# Fitting a nanobody around a tyrosine of FAD synthetase

A tyrosine on a β-strand lay at the heart of the site studied here, with small hydrophobic residues nearby and a helix bearing lysine and arginine to one side. The target was FAD synthetase from an unclassified Parcubacteria group organism, possibly a single domain of it, and the binder was a nanobody.

Target sequence: MISRPPNKVTVQRQPYQTHVVAAGVFDGLHDGHRYYLRAAKRLGDVLTVIVARGQTVQVIKNKTPRYSEKQRRAAVARFPDVDYAVLGNRLSAARPEHRFALLLQLKPDVICLGYDQPVKTPALRRFLNTHGLRTTRIVRARKAPIDKKP

Starting nanobody: QVQLVESVGGLVQPGDSLRLSCAASGPNFDSYSMAWFRQVPGKEREFVSHIGNKILKSYADSVEGRFTISRDSAKRTVYLQMNTLAPEDTAAYYCAALGRSIAGEPDPDEVDSWGQGTLVTVSS

Predicted structure:
Amino acid sequence: MISRPPNKVTVQRQPYQTHVVAAGVFDGLHDGHRYYLRAAKRLGDVLTVIVARGQTVQVIKNKTPRYSEKQRRAAVARFPDVDYAVLGNRLSAARPEHRFALLLQLKPDVICLGYDQPVKTPALRRFLNTHGLRTTRIVRARKAPIDKKP
Amino acid sequence: QVQLVESVGGLVQPGDSLRLSCAASGPNFDSYSMAWFRQVPGKEREFVSHIGNKILKSYADSVEGRFTISRDSAKRTVYLQMNTLAPEDTAAYYCAALGRSIAGEPDPDEVDSWGQGTLVTVSS
């Protein structure tokens, strides 16, 4: 498969606020997602959420989401705790770590991983360190402890 | 709904600069993300730049480093400073208002309100 170049949009961050980045597929929002995003927002002043593209989910998780990436981003964008919702970079199967490339542009102070995200923290730490984000904190959110109803 | 009015564009030479402005009327300017799109006849509108109400800006690769988006809440105005213009920048430029949290590379169908458009011509 010939990969397409990533859709390259340069995102710029302004100084003086703690920037938190969270990420996920968000395919059919539920109370676990609300718990996660609320927890992420409490870590800083501005929460940006990266919503995975449909192709990314197919490439990395071998699944087709129920909802389109635009639908999933729109749903996430309506949460009060979410300051920005962005689509992730387009990826190829050959370069699955490309989903991390957007982090270089967002320059987060904190990355909040979902409890079940399969991102290996040492690999993410090396990626950030190699690319000048040595002070970025990586935090993994807890699973919602009580109930899963809306 | 917010109403958007772009400044007059212009005819310029390659290498020139031009500043577009977009005046917003109506409620809640500070709650919108704002963007510029452009359209060459026969093509779809393409993303140029976005500015959020807080800390994020974004630019298409074709304009990054040459264009700067900014906003002024007191004047309820969004600006696009276009430097080092080239013939491929010739297009109708549209100001756009988006939902508060839409950022990065918005798609035209996510736009809540459009300006009327203003023509920028860079001679070849």
């Amino acid at each position: 498969m010939i990969s397409r170049p990533p859709n390259k949009v340069t995102v710029q961050r302004q100084p003086y606020q703690t920037h938190v980045v969270a990420a996920g597929v968000f395919d059919g929002l539920h109370d676990g997602h609300r718990y996660y995003l609320r927890a992420a927002k409490r870590l800083g002043d501005v929460l940006t959420v990266i919503v995975a593209r449909g192709q990314t989910v197919q490439v990395i998780k071998n699944k087709t989401p129920r909802y389109s990436e635009k639908q999933r981003r729109a749903a996430v964008a309506r949460f009060p705790d979410v300051d920005y919702a962005v689509l992730g970079n387009r990826l190829s199967a050959a370069r699955p770590e490309h989903r991390f490339a957007l982090l270089l542009q967002l320059k987060p102070d904190v990355i909040c991983l979902g409890y079940d995200q399969p991102v290996k923290t040492p690999a993410l730490r090396r990626f950030l360190n190699t690319h000048g984000l040595r002070t970025t904190r990586i935090v993994r959110a807890r699973k919602a402890p009580i109930d899963k109803k809306p | 709904q917010v109403q958007l009015v772009e400044s007059v564009g212009g005819l310029v030479q390659p290498g020139d600069s031009l500043r577009l402005s977009c005046a917003a009327s109506g409620p809640n300017f500070d709650s919108y993300s704002m963007a510029w799109f452009r359209q060459v006849p026969g093509k779809e509108r393409e993303f140029v730049s976005h500015i959020g109400n807080k800390i994020l800006k974004s630019y298409a690769d074709s304009v990054e480093g040459r264009f700067t988006i900014s906003r002024d809440s007191a004047k309820r105005t969004v600006y696009l400073q276009m430097n080092t213009l080239a013939p491929e920048d010739t297009a109708a430029y549209y100001c756009a208002a988006l939902g508060r949290s839409i950022a990065g590379e918005p798609d035209p169908d996510e736009v809540d309100s459009w300006g009327q458009g203003t023509l920028v011509t860079v001679s070849s």

All structures were modelled, and every verdict on binding was a prediction drawn from those models, not a measurement. Numbering runs sequentially along each chain and follows no antibody scheme.

At the outset, the binder's CDR2 loop lay along the target strand containing Thr10 and reached across to the tyrosine, Tyr84. Its CDR3 loop met the target's Ala85 and the helix carrying Lys70, Arg73 and Ala77. Each mutant was built from and compared with the reference, the best design up to that point.

## I55T and I102W

Introduced together, I55T and I102W were predicted to be a severe setback for binding. The binder's Ile55, in CDR2, had rested against the target's His19 and Val46, while Ile102, in CDR3, only grazed the target's Arg73, Ala77 and Ala85. The mutant could not be placed reliably on the target. Threonine offers less hydrophobic surface and tryptophan needs much more room, so either swap could have been responsible.

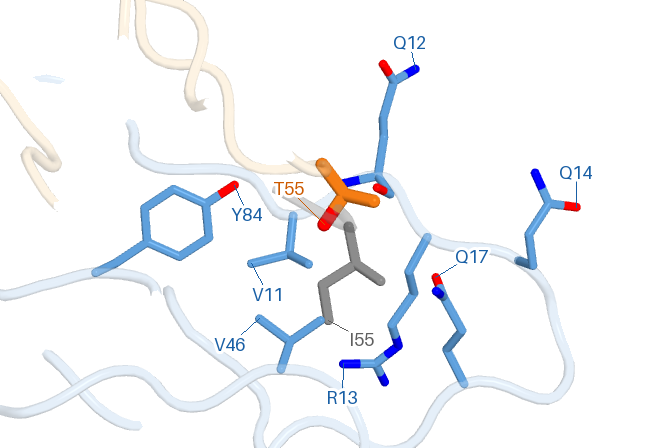
The I55T site, with the old side chain in gray, the new one in orange and target residues, including Val11, Val46 and Tyr84, in blue. The close-ups each come from a single predicted structure, whose polar contacts are dashed; the text goes by what most predictions agree on, which may be fewer bonds.

## A103V and D109S

The mutant carrying A103V and D109S was predicted to be a far weaker binder than the reference. In CDR3, Ala103 had touched the target's Tyr84 and paired its backbone with the target's Ala85, and Asp109 had formed a salt bridge with the target's Lys70. No dependable complex emerged. A branched valine may have crowded the backbone pairing, but the charge was removed at the same time.

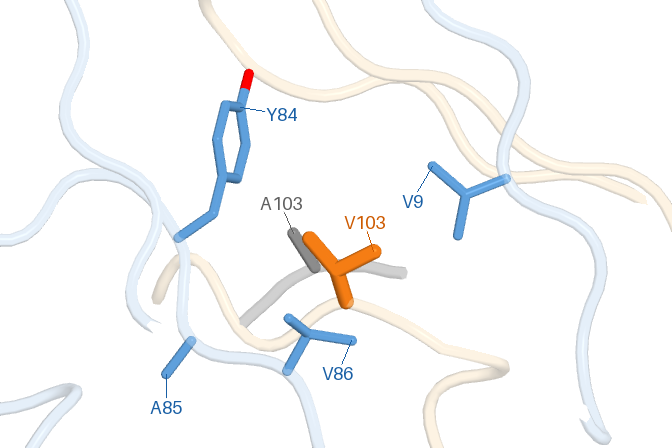
A103V beside the target's Val9, Tyr84, Ala85 and Val86.

## S101F

For S101F, the model indicated greatly impaired binding. The binder's Ser101 had tucked against the target's Ala77 and hydrogen-bonded to the backbone of Ala77, Val82 and Asp83. Phenylalanine left the binding mode unresolved, probably because a space so closely lined by main chain could not admit a ring.

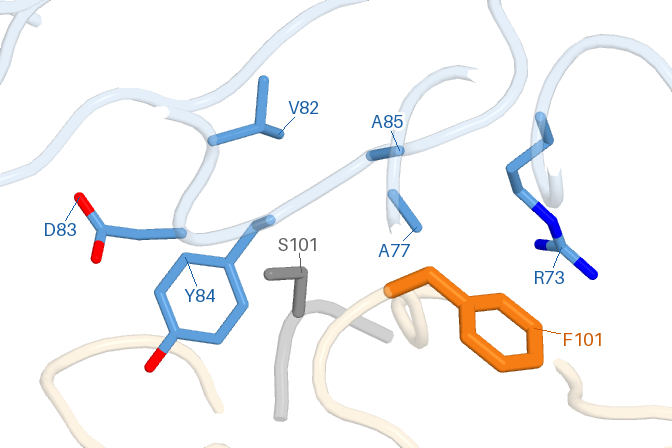
S101F among the target's Ala77, Val82, Asp83 and Tyr84.

## A103S

Engineered into the reference, A103S loosened predicted binding. Serine kept the backbone pairing with the target's Ala85 and leaned on Arg73, but lost alanine's contact with Tyr84 and its backbone hydrogen bond to Arg73. The binder's Ser101 also lost its own pairing with Ala85, and added contacts in CDR2 did not compensate. The position seemed to suit a plain methyl group better than anything larger or more polar.

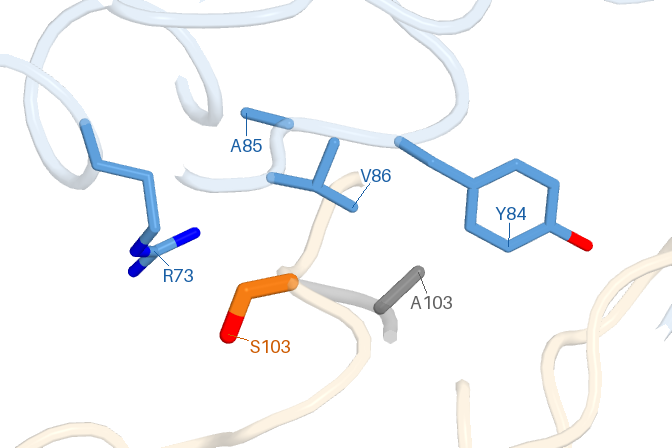
A103S with the target's Arg73, Tyr84 and Ala85.

## K54F

Compared with the reference, K54F produced much looser binding in the model. The binder's Lys54, in CDR2, had lain against the target's Asp83 and Tyr84 and formed a salt bridge with Asp83, despite the like charge of the target's Lys41 nearby. The mutant had no trustworthy docked position. Lysine's slender chain and charged tip apparently served this spot in a way that a rigid, neutral ring could not.

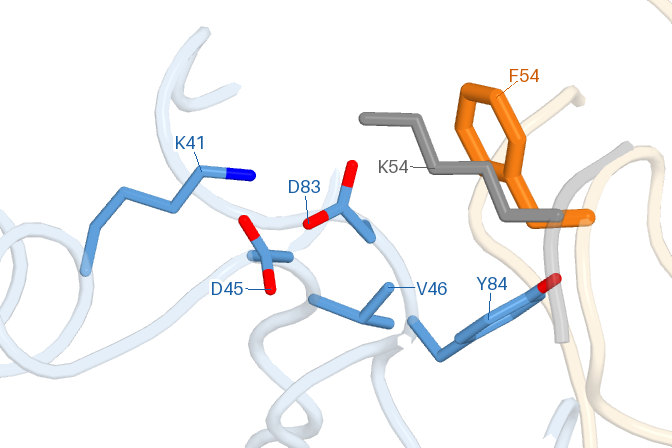
K54F near the target's Lys41, Asp83 and Tyr84.

## K57S

Predicted affinity following K57S turned out much higher. The binder's Lys57 had paired its backbone with the target's Gln12, whereas Ser57 paired with Thr10, two residues along the strand. Elsewhere, the binder's Ile55 gained contact with the target's Val11, Ile102 settled against Ala77, and Glu105 formed a salt bridge with Arg53.

The new pairing suggested that CDR2 had slipped into a better register with the target strand. Removing a long, positive side chain near a lysine- and arginine-rich surface may have allowed the move. This mutant became the reference.

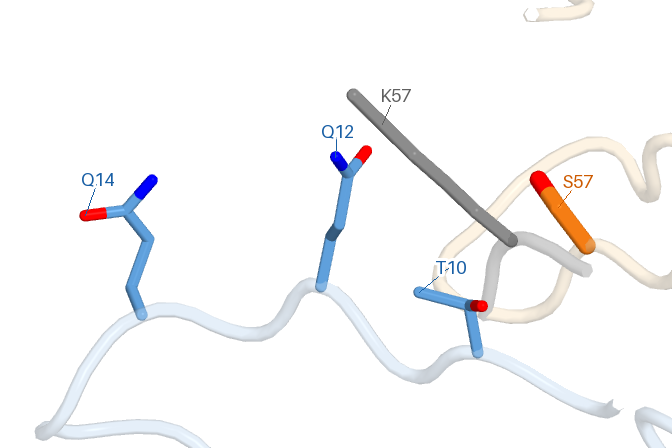
K57S alongside the target's Thr10, Gln12 and Gln14.

## E110Q

Introduced into this binder, E110Q was a setback for predicted binding. Glu110, in CDR3, had rested against the target's Lys70 and formed a salt bridge with Arg73. Glutamine retained only a hydrogen bond to Arg73. Because the two side chains are nearly the same size, the loss pointed to the value of negative charge beside this basic helix.

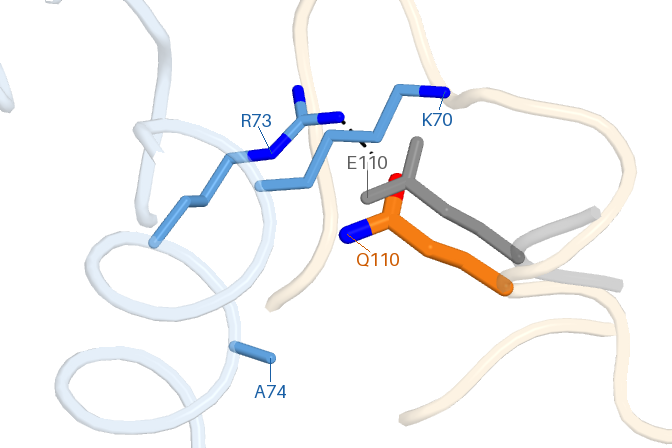
E110Q facing the target's Lys70, Arg73 and Ala74.

## S31D and S101A

The mutant combining S31D and S101A was predicted to be a stronger binder than the reference. Position 31, in CDR1, made no lasting contact with the target as either residue. At binder position 101, alanine gave up serine's side-chain hydrogen bonds but kept the backbone pairing with the target's Ala85, and nestled against Val82 and Tyr84 as well as Ala77.

A methyl group plausibly suited the space that had seemed too tight for phenylalanine. The added negative charge at position 31 might also have helped from a distance, however, and neither swap was tested alone. Both were carried into the new reference.

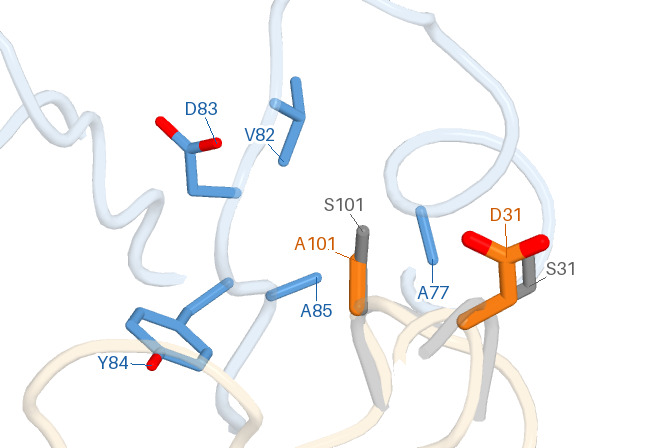
The S101A site of the S31D/S101A mutant, with the target's Ala77, Val82, Tyr84 and Ala85.

## Y59Q

For Y59Q, the model indicated essentially unaltered binding. The binder's Tyr59, in CDR2, by now paired its backbone with the target's Lys8, and glutamine did the same. A main-chain contact can survive a change of side chain, which probably explained the tolerance. The reference kept tyrosine.

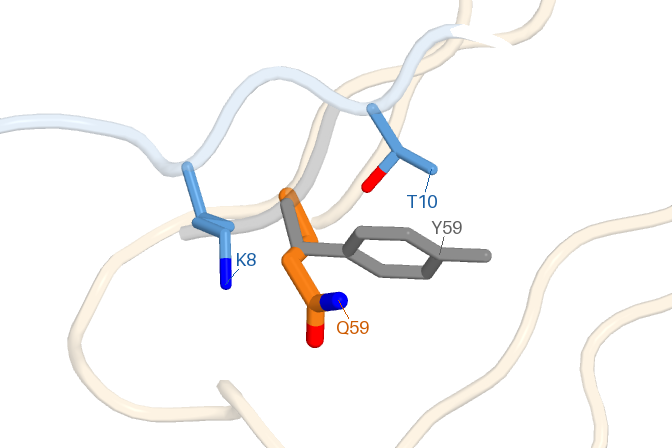
Y59Q beside the target's Lys8 and Thr10.

## K54R and L56G

Engineered into the reference, K54R and L56G sharply loosened predicted binding. The binder's Lys54 had bridged to the target's Asp83, and Leu56 had lain against the target's Val11, Tyr84 and Leu106. The model found no convincing arrangement for the mutant. Arginine preserved the charge but changed its shape, while glycine removed a hydrophobic side chain and added flexibility. Their separate effects could not be distinguished.

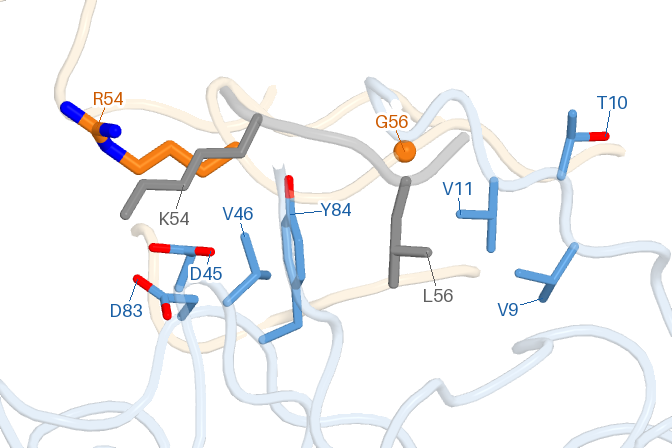
K54R and L56G laid onto the reference pose, near the target's Val11, Asp83 and Tyr84.

## S57P

Compared with the reference, S57P produced far looser predicted binding. The binder's Ser57 had been hydrogen-bonded, backbone to backbone, with the target's Thr10, and the proline mutant could not be positioned with any certainty. Proline lacks an amide hydrogen and restricts the main chain, so it probably disrupted the strand pairing that both lysine and serine had permitted.

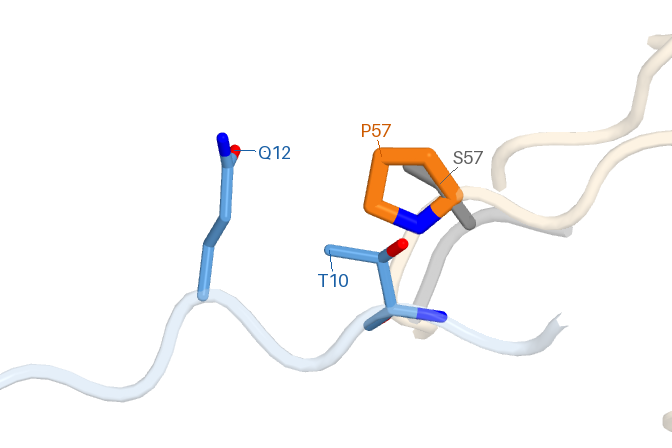
S57P laid onto the reference pose, beside the target's Thr10 and Gln12.

## L56K

Predicted affinity following L56K turned out much lower, and no reliable complex was obtained. The swap put a charged group where the binder's leucine had met the target's Val11, Tyr84 and Leu106. Burying a charge without a partner is costly. Together with the glycine-containing mutant, this suggested that the patch needed hydrophobic cover.

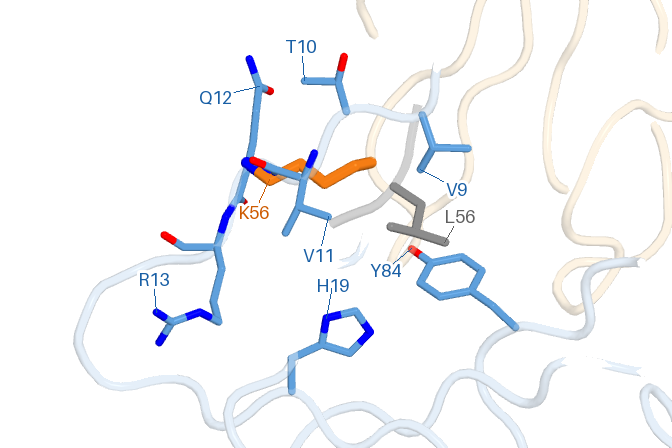
L56K laid onto the reference pose, near the target's Val9, Val11 and Tyr84.

## P106I

Introduced into this binder, P106I was predicted to improve binding. Both proline and isoleucine at this CDR3 position merely brushed the target's Arg73, so direct contact did not explain the gain. The binder's neighboring Glu105, however, acquired a backbone hydrogen bond to Arg73. Releasing proline's constraint may have let the loop settle more favorably. This mutant became the reference.

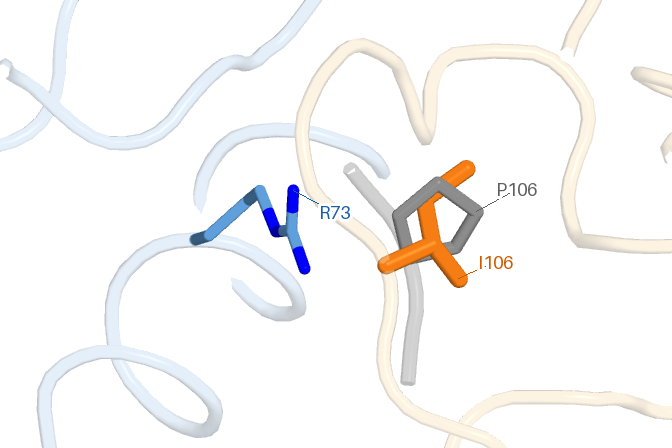
P106I near the target's Arg73.

## A103Y and I106T

The mutant carrying A103Y and I106T was predicted to be a much weaker binder than the reference. The binder's Tyr103 kept alanine's contacts with the target's Arg73, Tyr84 and Ala85, Thr106 still only skimmed Arg73, and Ile102 gained contact with the target's Ala74. These contacts did not account for the loss. Strain from enlarging position 103 would agree with the earlier swaps there, but a contribution from threonine could not be excluded.

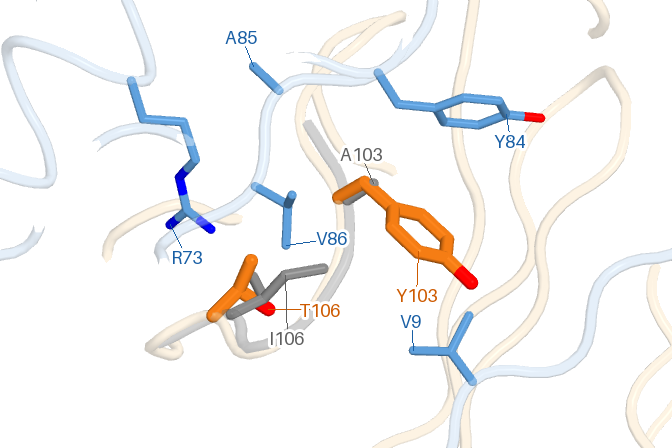
A103Y and I106T with the target's Arg73, Tyr84, Ala85 and Val86.

## Y59H

For Y59H, the model indicated little change in binding. Histidine preserved the backbone pairing with the target's Lys8 and also leaned against that residue. The binder's Leu56 gained contact with the target's Val9, while Arg100 lost a hydrogen bond to the backbone of the target's Phe79 and Ala101 lost contact with Val82. Gains and losses apparently balanced, and tyrosine was retained.

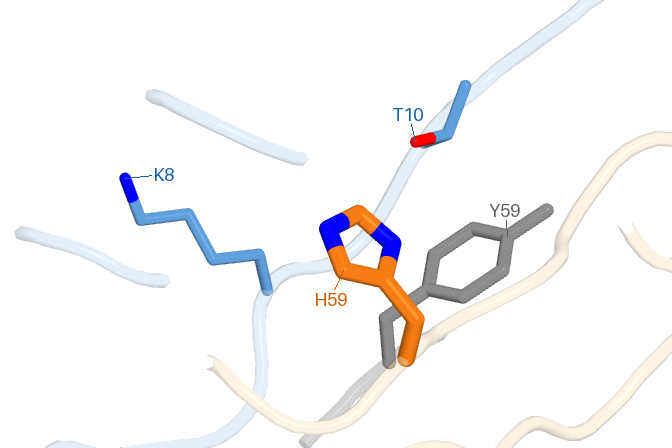
Y59H beside the target's Lys8 and Thr10.

## D109E

Engineered into the reference, D109E preserved predicted binding. Glutamate formed the same salt bridge with the target's Lys70 as aspartate had. The flexible lysine could presumably accommodate an acid of either length, and the reference stayed as it was.

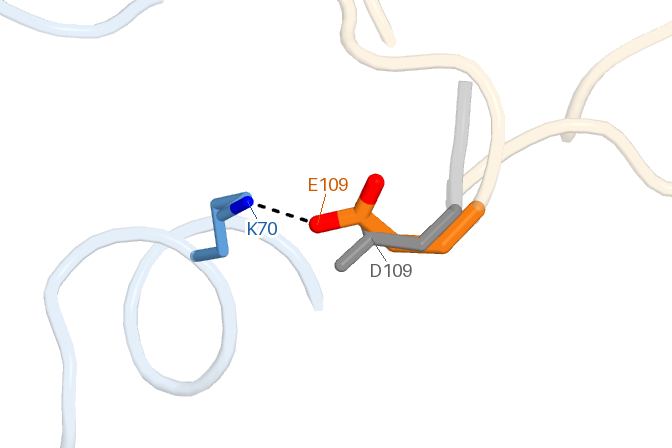
D109E facing the target's Lys70.

## D109S and E110D

Compared with the reference, D109S with E110D produced roughly equivalent binding in the model. The binder's Ser109 held the target's Lys70 by a hydrogen bond instead of a salt bridge, while Asp110 bridged to both Lys70 and Arg73. Further along CDR3, Gly104 and Glu105 gained hydrogen bonds to the target's Asn7, but Glu105 lost its salt bridges with Arg53 and Arg90, and Asp107 no longer rested against Lys70.

Asp110 may have made up for the missing charge, so this result did not show that D109S was harmless alone. Neither swap was kept.

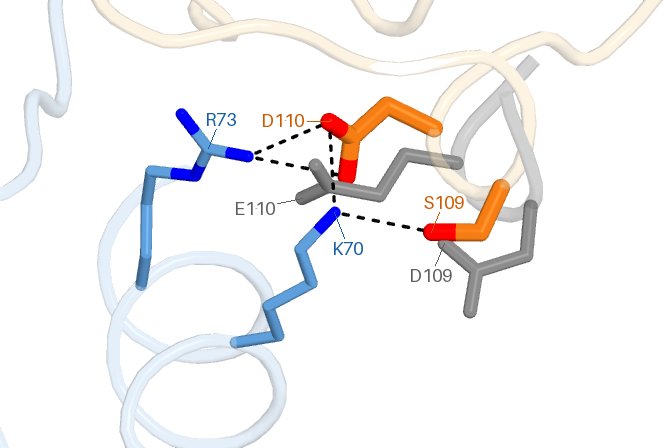
D109S and E110D opposite the target's Lys70 and Arg73.

## S58L and D109Q

Predicted affinity following S58L and D109Q turned out lower. In CDR2, Leu58 touched the target's Val9 as serine had, while in CDR3, Gln109 lost the salt bridge with Lys70 and found no steady partner. The binder's Asp61 and Ile102 gained contacts with the target's Lys8 and Ala74, respectively, and Ile55 lost contact with Gln12. An unreplaced salt bridge was a plausible cause, although the bulkier leucine could have contributed.

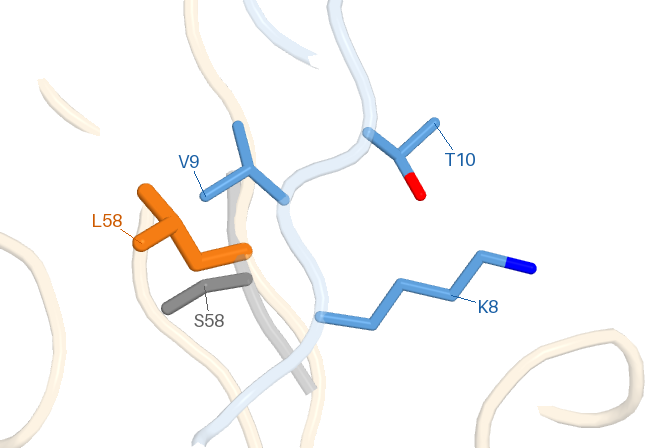
The S58L site of the S58L/D109Q mutant, with the target's Lys8, Val9 and Thr10.

## The design with S31D, K57S, S101A and P106I

The best design overall was the reference established by P106I, which also carried S31D, K57S and S101A. It was predicted to bind far better than the starting nanobody, and its interface was modelled with confidence.

Final nanobody: QVQLVESVGGLVQPGDSLRLSCAASGPNFDDYSMAWFRQVPGKEREFVSHIGNKILSSYADSVEGRFTISRDSAKRTVYLQMNTLAPEDTAAYYCAALGRAIAGEIDPDEVDSWGQGTLVTVSS

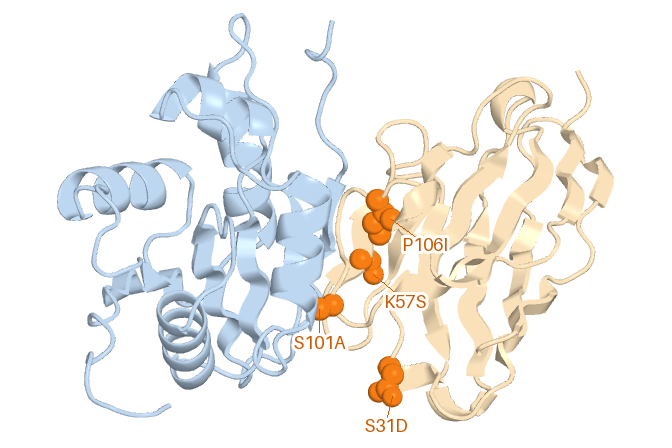
The final complex, with the target in pale blue, the binder in pale orange and side chains that differ from the start as orange spheres.

## What the target wanted

The predictions favored a binder that covered the target's Tyr84 from both loops. In CDR2, this meant lysine at position 54 to meet the target's Asp83, and hydrophobic side chains at 55 and 56 against the target's Val11, Val46 and Leu106, with the clearer evidence for Leu56. Binder positions 57 and 59 paired their backbones with the target's Thr10 and Lys8. Serine was preferred at 57, whereas 59 accepted tyrosine, glutamine or histidine.

In CDR3, the models favored small side chains at 101 and 103, both alanine in the best design, where the loop paired with the target's Ala85. Arg100 hydrogen-bonded to target backbone nearby but was never varied, and isoleucine was preferred to proline at 106. Acidic residues at 107, 109 and 110 met the target's Lys70 and Arg73, with charge appearing to matter more than exact length at 109 and 110.

The predictions argued against an aromatic ring at binder position 54 or 101, lysine at 56, proline at 57, enlarging Ala103, and removing an acid opposite the basic helix without compensation.